Side-chain replacements in a minibinder for the copper chaperone CopZ

How can a helix grip a surface of strands and loops where small and branched hydrophobic side chains lie among amides and charges of both signs? This is the problem posed by a site on the copper chaperone CopZ from a Clostridiaceae bacterium. All structures and binding outcomes here are computed predictions, not laboratory measurements.

Target sequence: MSGQNIAFNVEGMSCEHCVNAIKAALTKLNGVYDVIVDLNSKRVAVEYDEERVSADILRETIEDAGYKVR

Starting minibinder, 93 residues: SMSKEELEEIIEFVIENLDNENAPGALEVAAAVMNGKEIKDKDDLKIAKADLKGIYEQLKKKAEEKGLDKEMTERVLNRIEEAIEKLEEQLRQ

Modelled complex:
């Protein structure tokens, strides 16, 4: 029923522009259902269909947007 | 519900067997939710759920690869699953 969930520790997020950029990049991916970005904790949580997109691709998408995933 | 002693046992078991920096905090949230805490921020609920699902999957995989204590592993997995169900109930509100 539900898809998978993953949370990343992301460095370099300092403002709402960063939040919007990460959300936009991830939501373009087929299979991403929900994206939460929390600036205070430096967390990005993603709900996704693991049959359509992998956790590695989610990580790469964040990194390609210019942010370091720990 | 979950006592502080049980929480400490679970945290120690998890950190002994997993390299997951977010696990102690996530397990504290799990205990709080199992003890009746309501989390009003839905983003916090989603992050907690993602963290607990990660611990659950990591423990399952580790148990398949190595001989972890079966009773303790099953107990911890059941408590994490219970916490996830509580978080999902709050998300449905």
């Amino acid at each position: 029923m539900s898809g998978q969930n993953i949370a990343f520790n992301v460095e370099g997020m300092s403002c709402e522009h960063c939040v919007n950029a990460i959300k936009a990049a991830l939501t373009k991916l087929n299979g991403v259902y929900d994206v939460i970005v929390d600036l205070n904790s430096k967390r990005v949580a993603v709900e996704y269909d693991e049959e359509r997109v992998s956790a590695d691709i989610l990580r790469e998408t964040i990194e390609d947007a210019g942010y370091k995933v720990r | 519900s979950m006592s502080k002693e049980e929480l400490e046992e679970i945290i120690e078991f998890v950190i002994e067997n997993l390299d997951n920096e977010n696990a102690p905090g996530a397990l504290e949230v799990a205990a709080a939710v199992m003890n009746g805490k309501e989390i009003k921020d839905k983003d916090d609920l989603k992050i907690a759920k993602a963290d607990l699902k990660g611990i659950y999957e990591q423990l399952k995989k580790k148990a398949e690869e190595k001989g972890l204590d079966k009773e303790m592993t099953e107990r911890v997995l059941n408590r994490i699953e219970e916490a996830i169900e509580k978080l999902e109930e709050q998300l449905r509100q």

Each candidate makes one replacement in the incumbent, the best binder so far, and is compared with it. A replacement is carried forward only if its candidate becomes the incumbent.

Problem 1. Would the Asn22Asp candidate outcompete the starting design for the target?

Solution. No, it is predicted to lose. Asn22, in binder helix 2, only grazes target Asn9 and Arg43. Aspartate might seem a natural partner for arginine, but the candidate cannot be placed reliably on the target, leaving the loss unexplained.

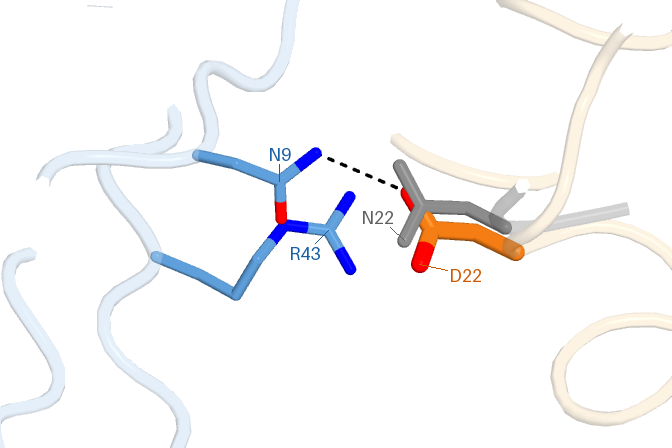
Asn22Asp near target Asn9 and Arg43, with the old side chain gray, the new one orange and target residues blue. Throughout, dashed lines are the polar contacts of just the one model drawn; the text follows the consensus of the predictions, so the two can differ.

Problem 2. Is Lys53Asn harmful or helpful?

Solution. Harmful, by prediction. From helix 3, Lys53 hydrogen-bonds to the backbone of target Gly3 and to Asn5, against which it also rests. The candidate has no dependable pose, perhaps because asparagine is too short to reach these partners.

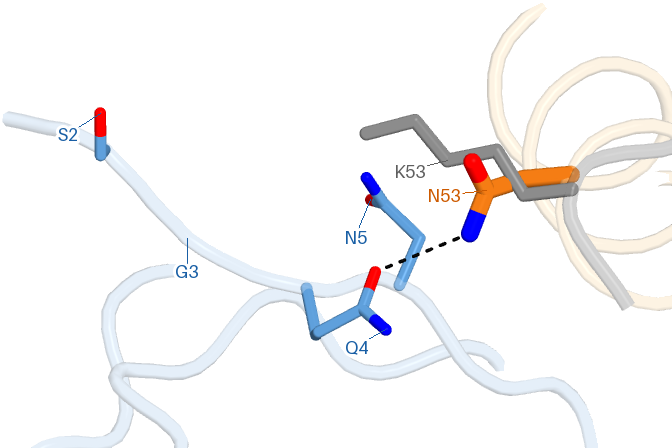
Lys53Asn near target Gly3, Gln4 and Asn5.

Problem 3. Predict the effect of Asp51Phe on complex formation.

Solution. Complex formation is predicted to be disfavoured. Asp51, in helix 3, forms a salt bridge with target Arg43. Phenylalanine removes the negative charge, which probably explains why no convincing complex emerges.

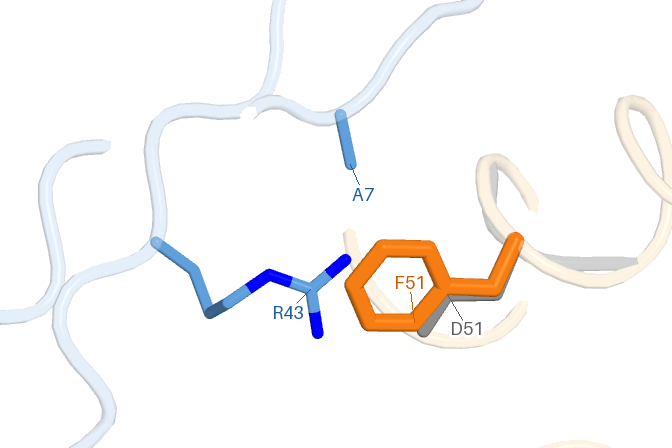
Asp51Phe, overlaid on the incumbent's pose, near target Ala7 and Arg43.

Problem 4. How does Ile47His stack up against the incumbent on binding?

Solution. Behind it, as modelled. Ile47, in helix 3, nestles against target Ile36 and Arg43. With histidine the placement is uncertain, and a polar ring may be a poor substitute for branched hydrocarbon here.

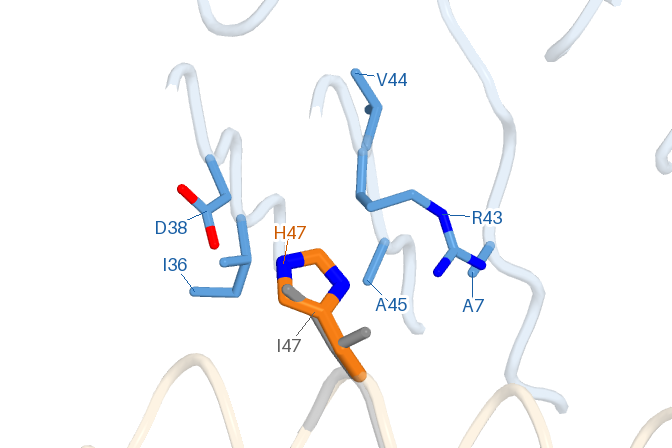
Ile47His, overlaid on the incumbent's pose, near target Ile36, Asp38 and Arg43.

Problem 5. Would Asp51Tyr outcompete the incumbent?

Solution. No, it is expected to lose, and it finds no reliable pose. Tyrosine offers a hydroxyl that phenylalanine lacks, but this apparently cannot replace a carboxylate opposite target Arg43.

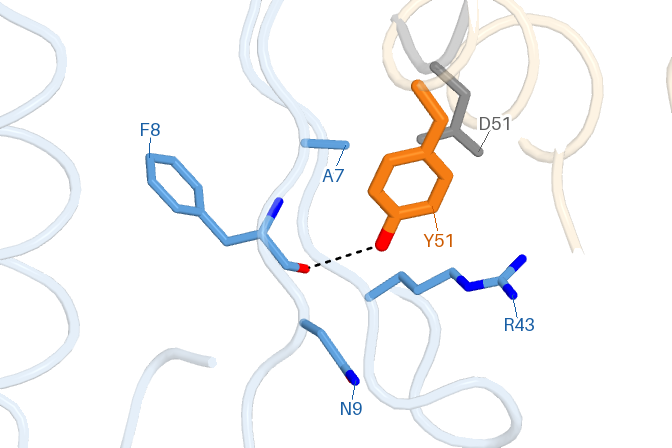
Asp51Tyr near target Ala7, Asn9 and Arg43.

Problem 6. Is Asp43Val harmful or helpful?

Solution. Harmful, the prediction suggests. Binder Asp43, in helix 3, leans on target Ile36. Valine looks well suited to that neighbour, yet the binding mode becomes uncertain, and the contacts do not say why.

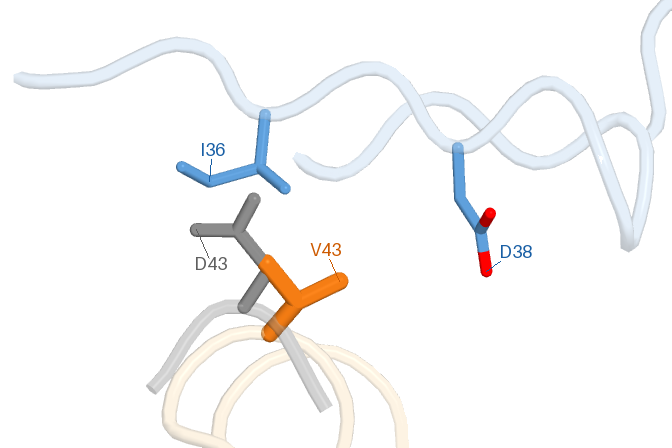
Asp43Val near target Ile36 and Asp38.

Problem 7. Predict the effect of Lys46Trp on complex formation.

Solution. It is predicted to be about unaffected, so the incumbent stays. Lys46, in helix 3, forms a salt bridge with target Asp34 and touches Ile36. Tryptophan spreads over target Asp34, Ile36 and Glu47, while binder Ile47 loses contact with Ile36. The broader packing may just offset the losses.

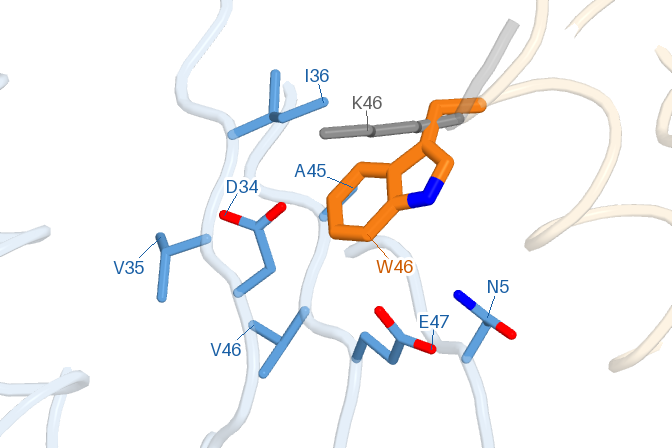
Lys46Trp near target Asp34, Ile36 and Glu47.

Problem 8. How does Lys49Glu stack up against the incumbent?

Solution. Behind it in predicted binding, with no trustworthy pose. Lys49, in helix 3, merely brushes target Asn5, which explains little. The reversed charge may be unwelcome near the target's acidic residues.

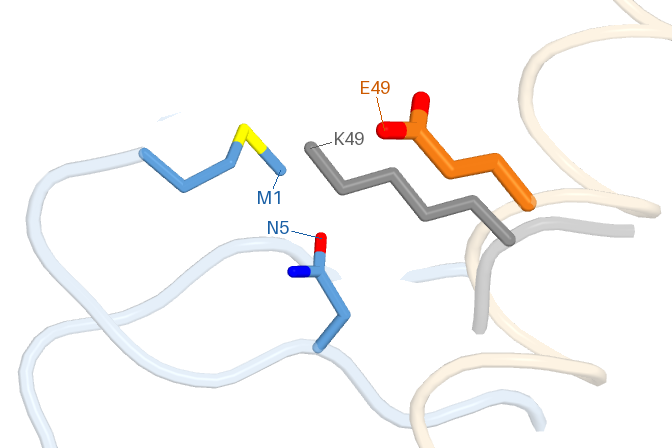
Lys49Glu near target Met1 and Asn5.

Problem 9. Would Lys53Tyr outcompete the incumbent?

Solution. Yes, by a wide predicted margin, and it becomes the incumbent. Lysine's hydrogen bonds give way to a ring lying against target Met1, Gln4 and Asn5, and binder Asn22 gains a hydrogen bond to target Arg43. Since the small asparagine loses here, broad packing seems to matter more than polarity.

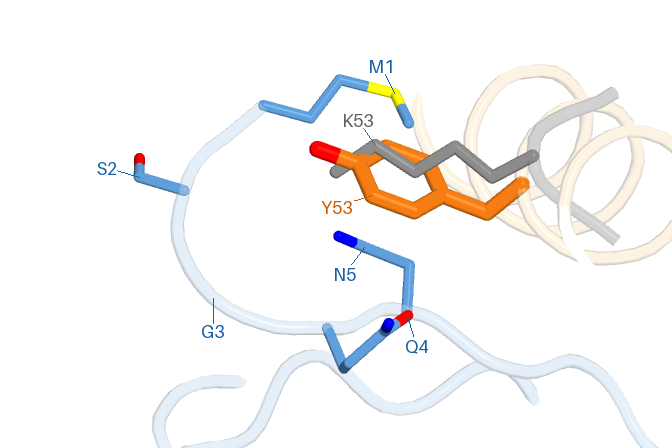
Lys53Tyr near target Met1, Gln4 and Asn5.

Problem 10. Is Glu21Asn harmful or helpful?

Solution. Harmful to computed binding. Glu21, in a binder loop, hydrogen-bonds to target Asn9 and forms a salt bridge with Arg70. Asparagine keeps no lasting contact, presumably lacking the reach and the charge.

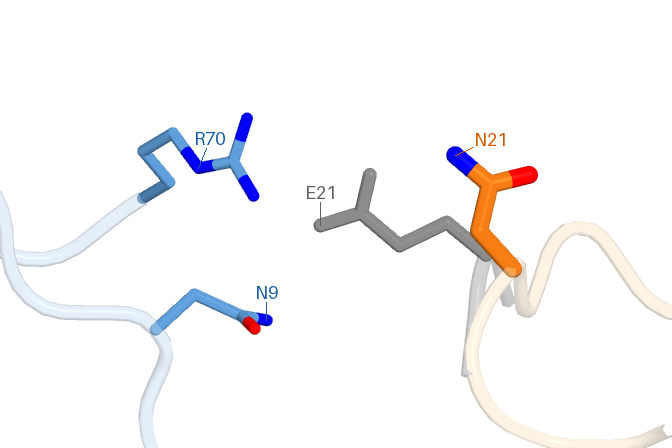
Glu21Asn near target Asn9 and Arg70.

Problem 11. Predict the effect of Asn22Lys on complex formation.

Solution. It is predicted to be strongly disfavoured. In this incumbent, Asn22 hydrogen-bonds to target Asn9 and Arg43 and lies against the arginine. Lysine yields no credible pose, plausibly because it disrupts those bonds and brings positive charges together.

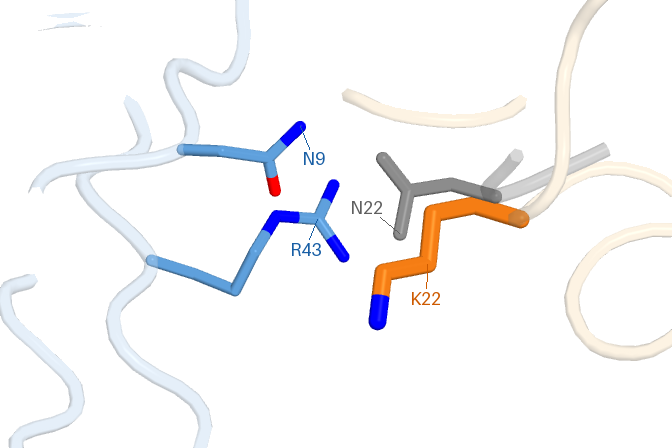
Asn22Lys near target Asn9 and Arg43.

Problem 12. How does Ile15Gly stack up against the incumbent?

Solution. Ahead of it in predicted binding, so Gly15 joins Tyr53 in the new incumbent. Neither isoleucine nor glycine at this helix 1 position touches the target consistently. The contacts do not explain the gain, which may be indirect.

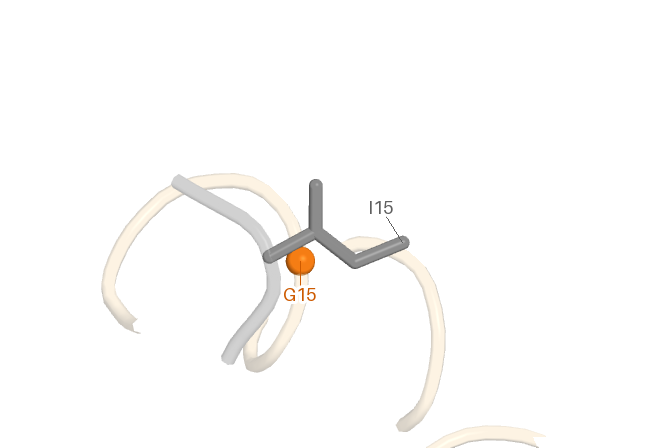
Ile15Gly, with no target residue close enough to draw.

Problem 13. Would Lys49Thr outcompete the incumbent?

Solution. No, it is predicted to lose heavily. Lys49 only skims target Asn5 and Glu47, and threonine makes no persistent contact. Such light contacts hardly explain so large a loss, although both glutamate and threonine remove a positive charge that may attract target Glu47.

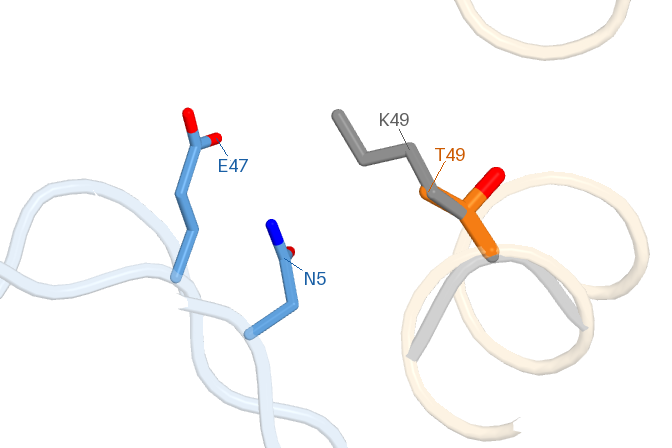
Lys49Thr near target Asn5 and Glu47.

Problem 14. Is Asp51Gln harmful or helpful?

Solution. Very harmful, by prediction. Neutral glutamine cannot keep the salt bridge to target Arg43, and no well-defined complex results. With both aromatic replacements also losing, the missing charge is the likely common cause.

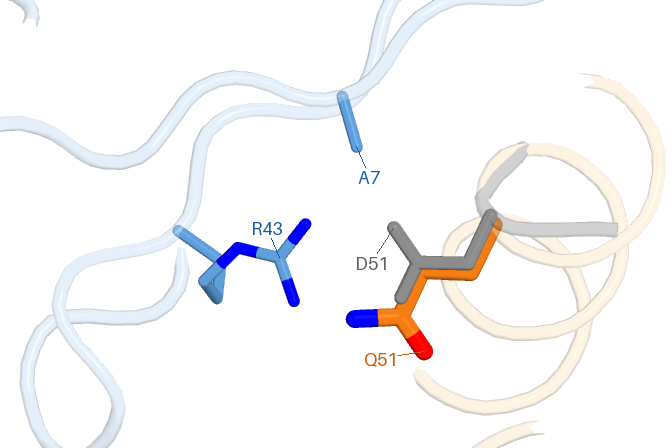
Asp51Gln, overlaid on the incumbent's pose, near target Ala7 and Arg43.

Problem 15. Predict the effect of Lys46Val on complex formation.

Solution. It is predicted to be disfavoured. Valine still meets target Ile36 but gives up the salt bridge to Asp34. Binder Asn22 also loses its hydrogen bond to target Asn9, and binder Ile47 its contact with Ile36. Unlike tryptophan, valine seems too small to compensate.

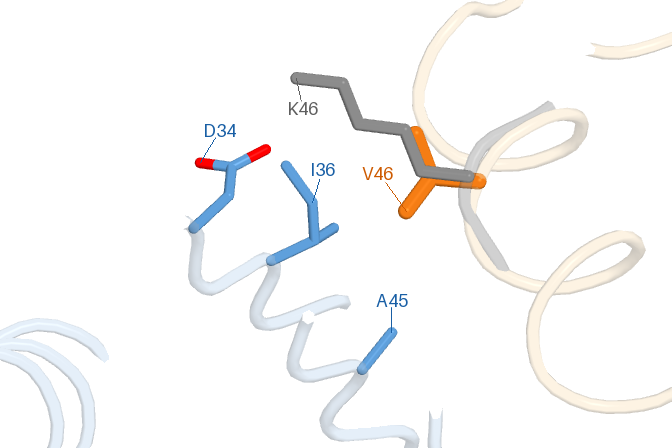
Lys46Val near target Asp34 and Ile36.

Problem 16. How does Ile47Leu stack up against the incumbent?

Solution. Behind it, as computed. Isoleucine fits against target Ile36, Asp38 and Arg43, whereas leucine retains only Arg43, and binder Ala50 parts from target Asn5. Binder Lys49 gains a salt bridge to target Glu47, and binder Asp44 escapes the like charge of target Asp38, but the lost packing apparently outweighs both.

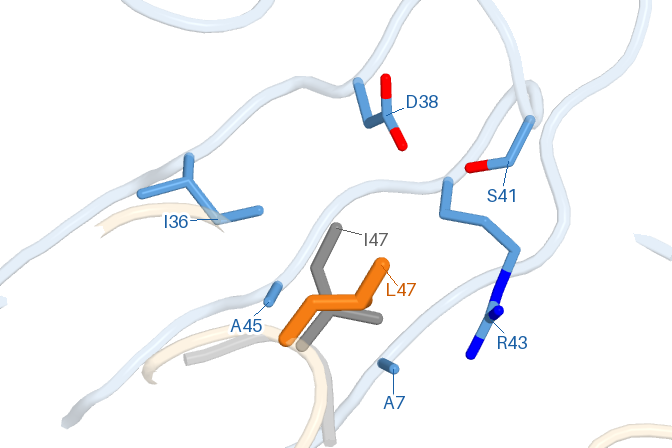
Ile47Leu near target Ile36, Asp38 and Arg43.

Problem 17. Would Glu57Arg outcompete the incumbent?

Solution. Yes, it is predicted to, and it becomes the incumbent. Glu57, in helix 3, scarcely reaches target Gln4. Arginine hydrogen-bonds to Gln4 and to the backbone of target Asn5, so its length and donor groups probably account for the gain.

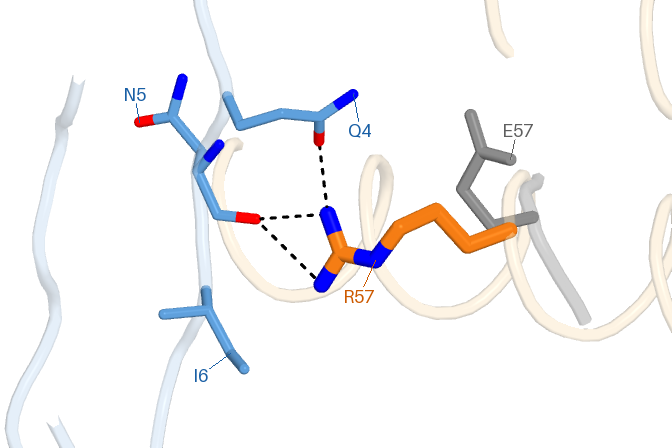
Glu57Arg near target Gln4, Asn5 and Ile6.

The best design overall is Ile15Gly/Lys53Tyr/Glu57Arg, which has a confidently modelled interface and ranks far above the start in predicted binding.

Final sequence: SMSKEELEEIIEFVGENLDNENAPGALEVAAAVMNGKEIKDKDDLKIAKADLYGIYRQLKKKAEEKGLDKEMTERVLNRIEEAIEKLEEQLRQ

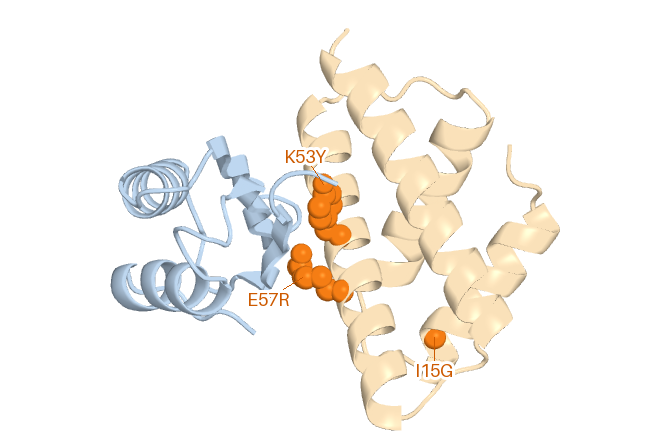
The final complex, with the target pale blue, the binder pale orange and the side chains that differ from the start as orange spheres.

What does this target want from a binder? The predictions favour an interface carried mainly by helix 3. Near the target's N-terminus, they prefer an aromatic ring at binder position 53 and a long hydrogen-bond donor at 57, alongside the untested contacts of binder Ala50 and Tyr56. Position 47 does best with isoleucine's particular branching against target Ile36, Asp38 and Arg43. Away from the interface, glycine is preferred to isoleucine at 15, for unclear reasons.

The predictions also favour matched polar partners: binder Asp51 with target Arg43, binder Glu21 with target Arg70, and binder Asn22 with target Asn9 and Arg43. Position 46 takes either lysine, pairing with target Asp34, or a broad tryptophan. They argue against removing the charge at binder positions 21 or 51, adding one at 22, putting small side chains at 46 or 53, and treating binder Asp43 or Lys49 as dispensable because their contacts look modest.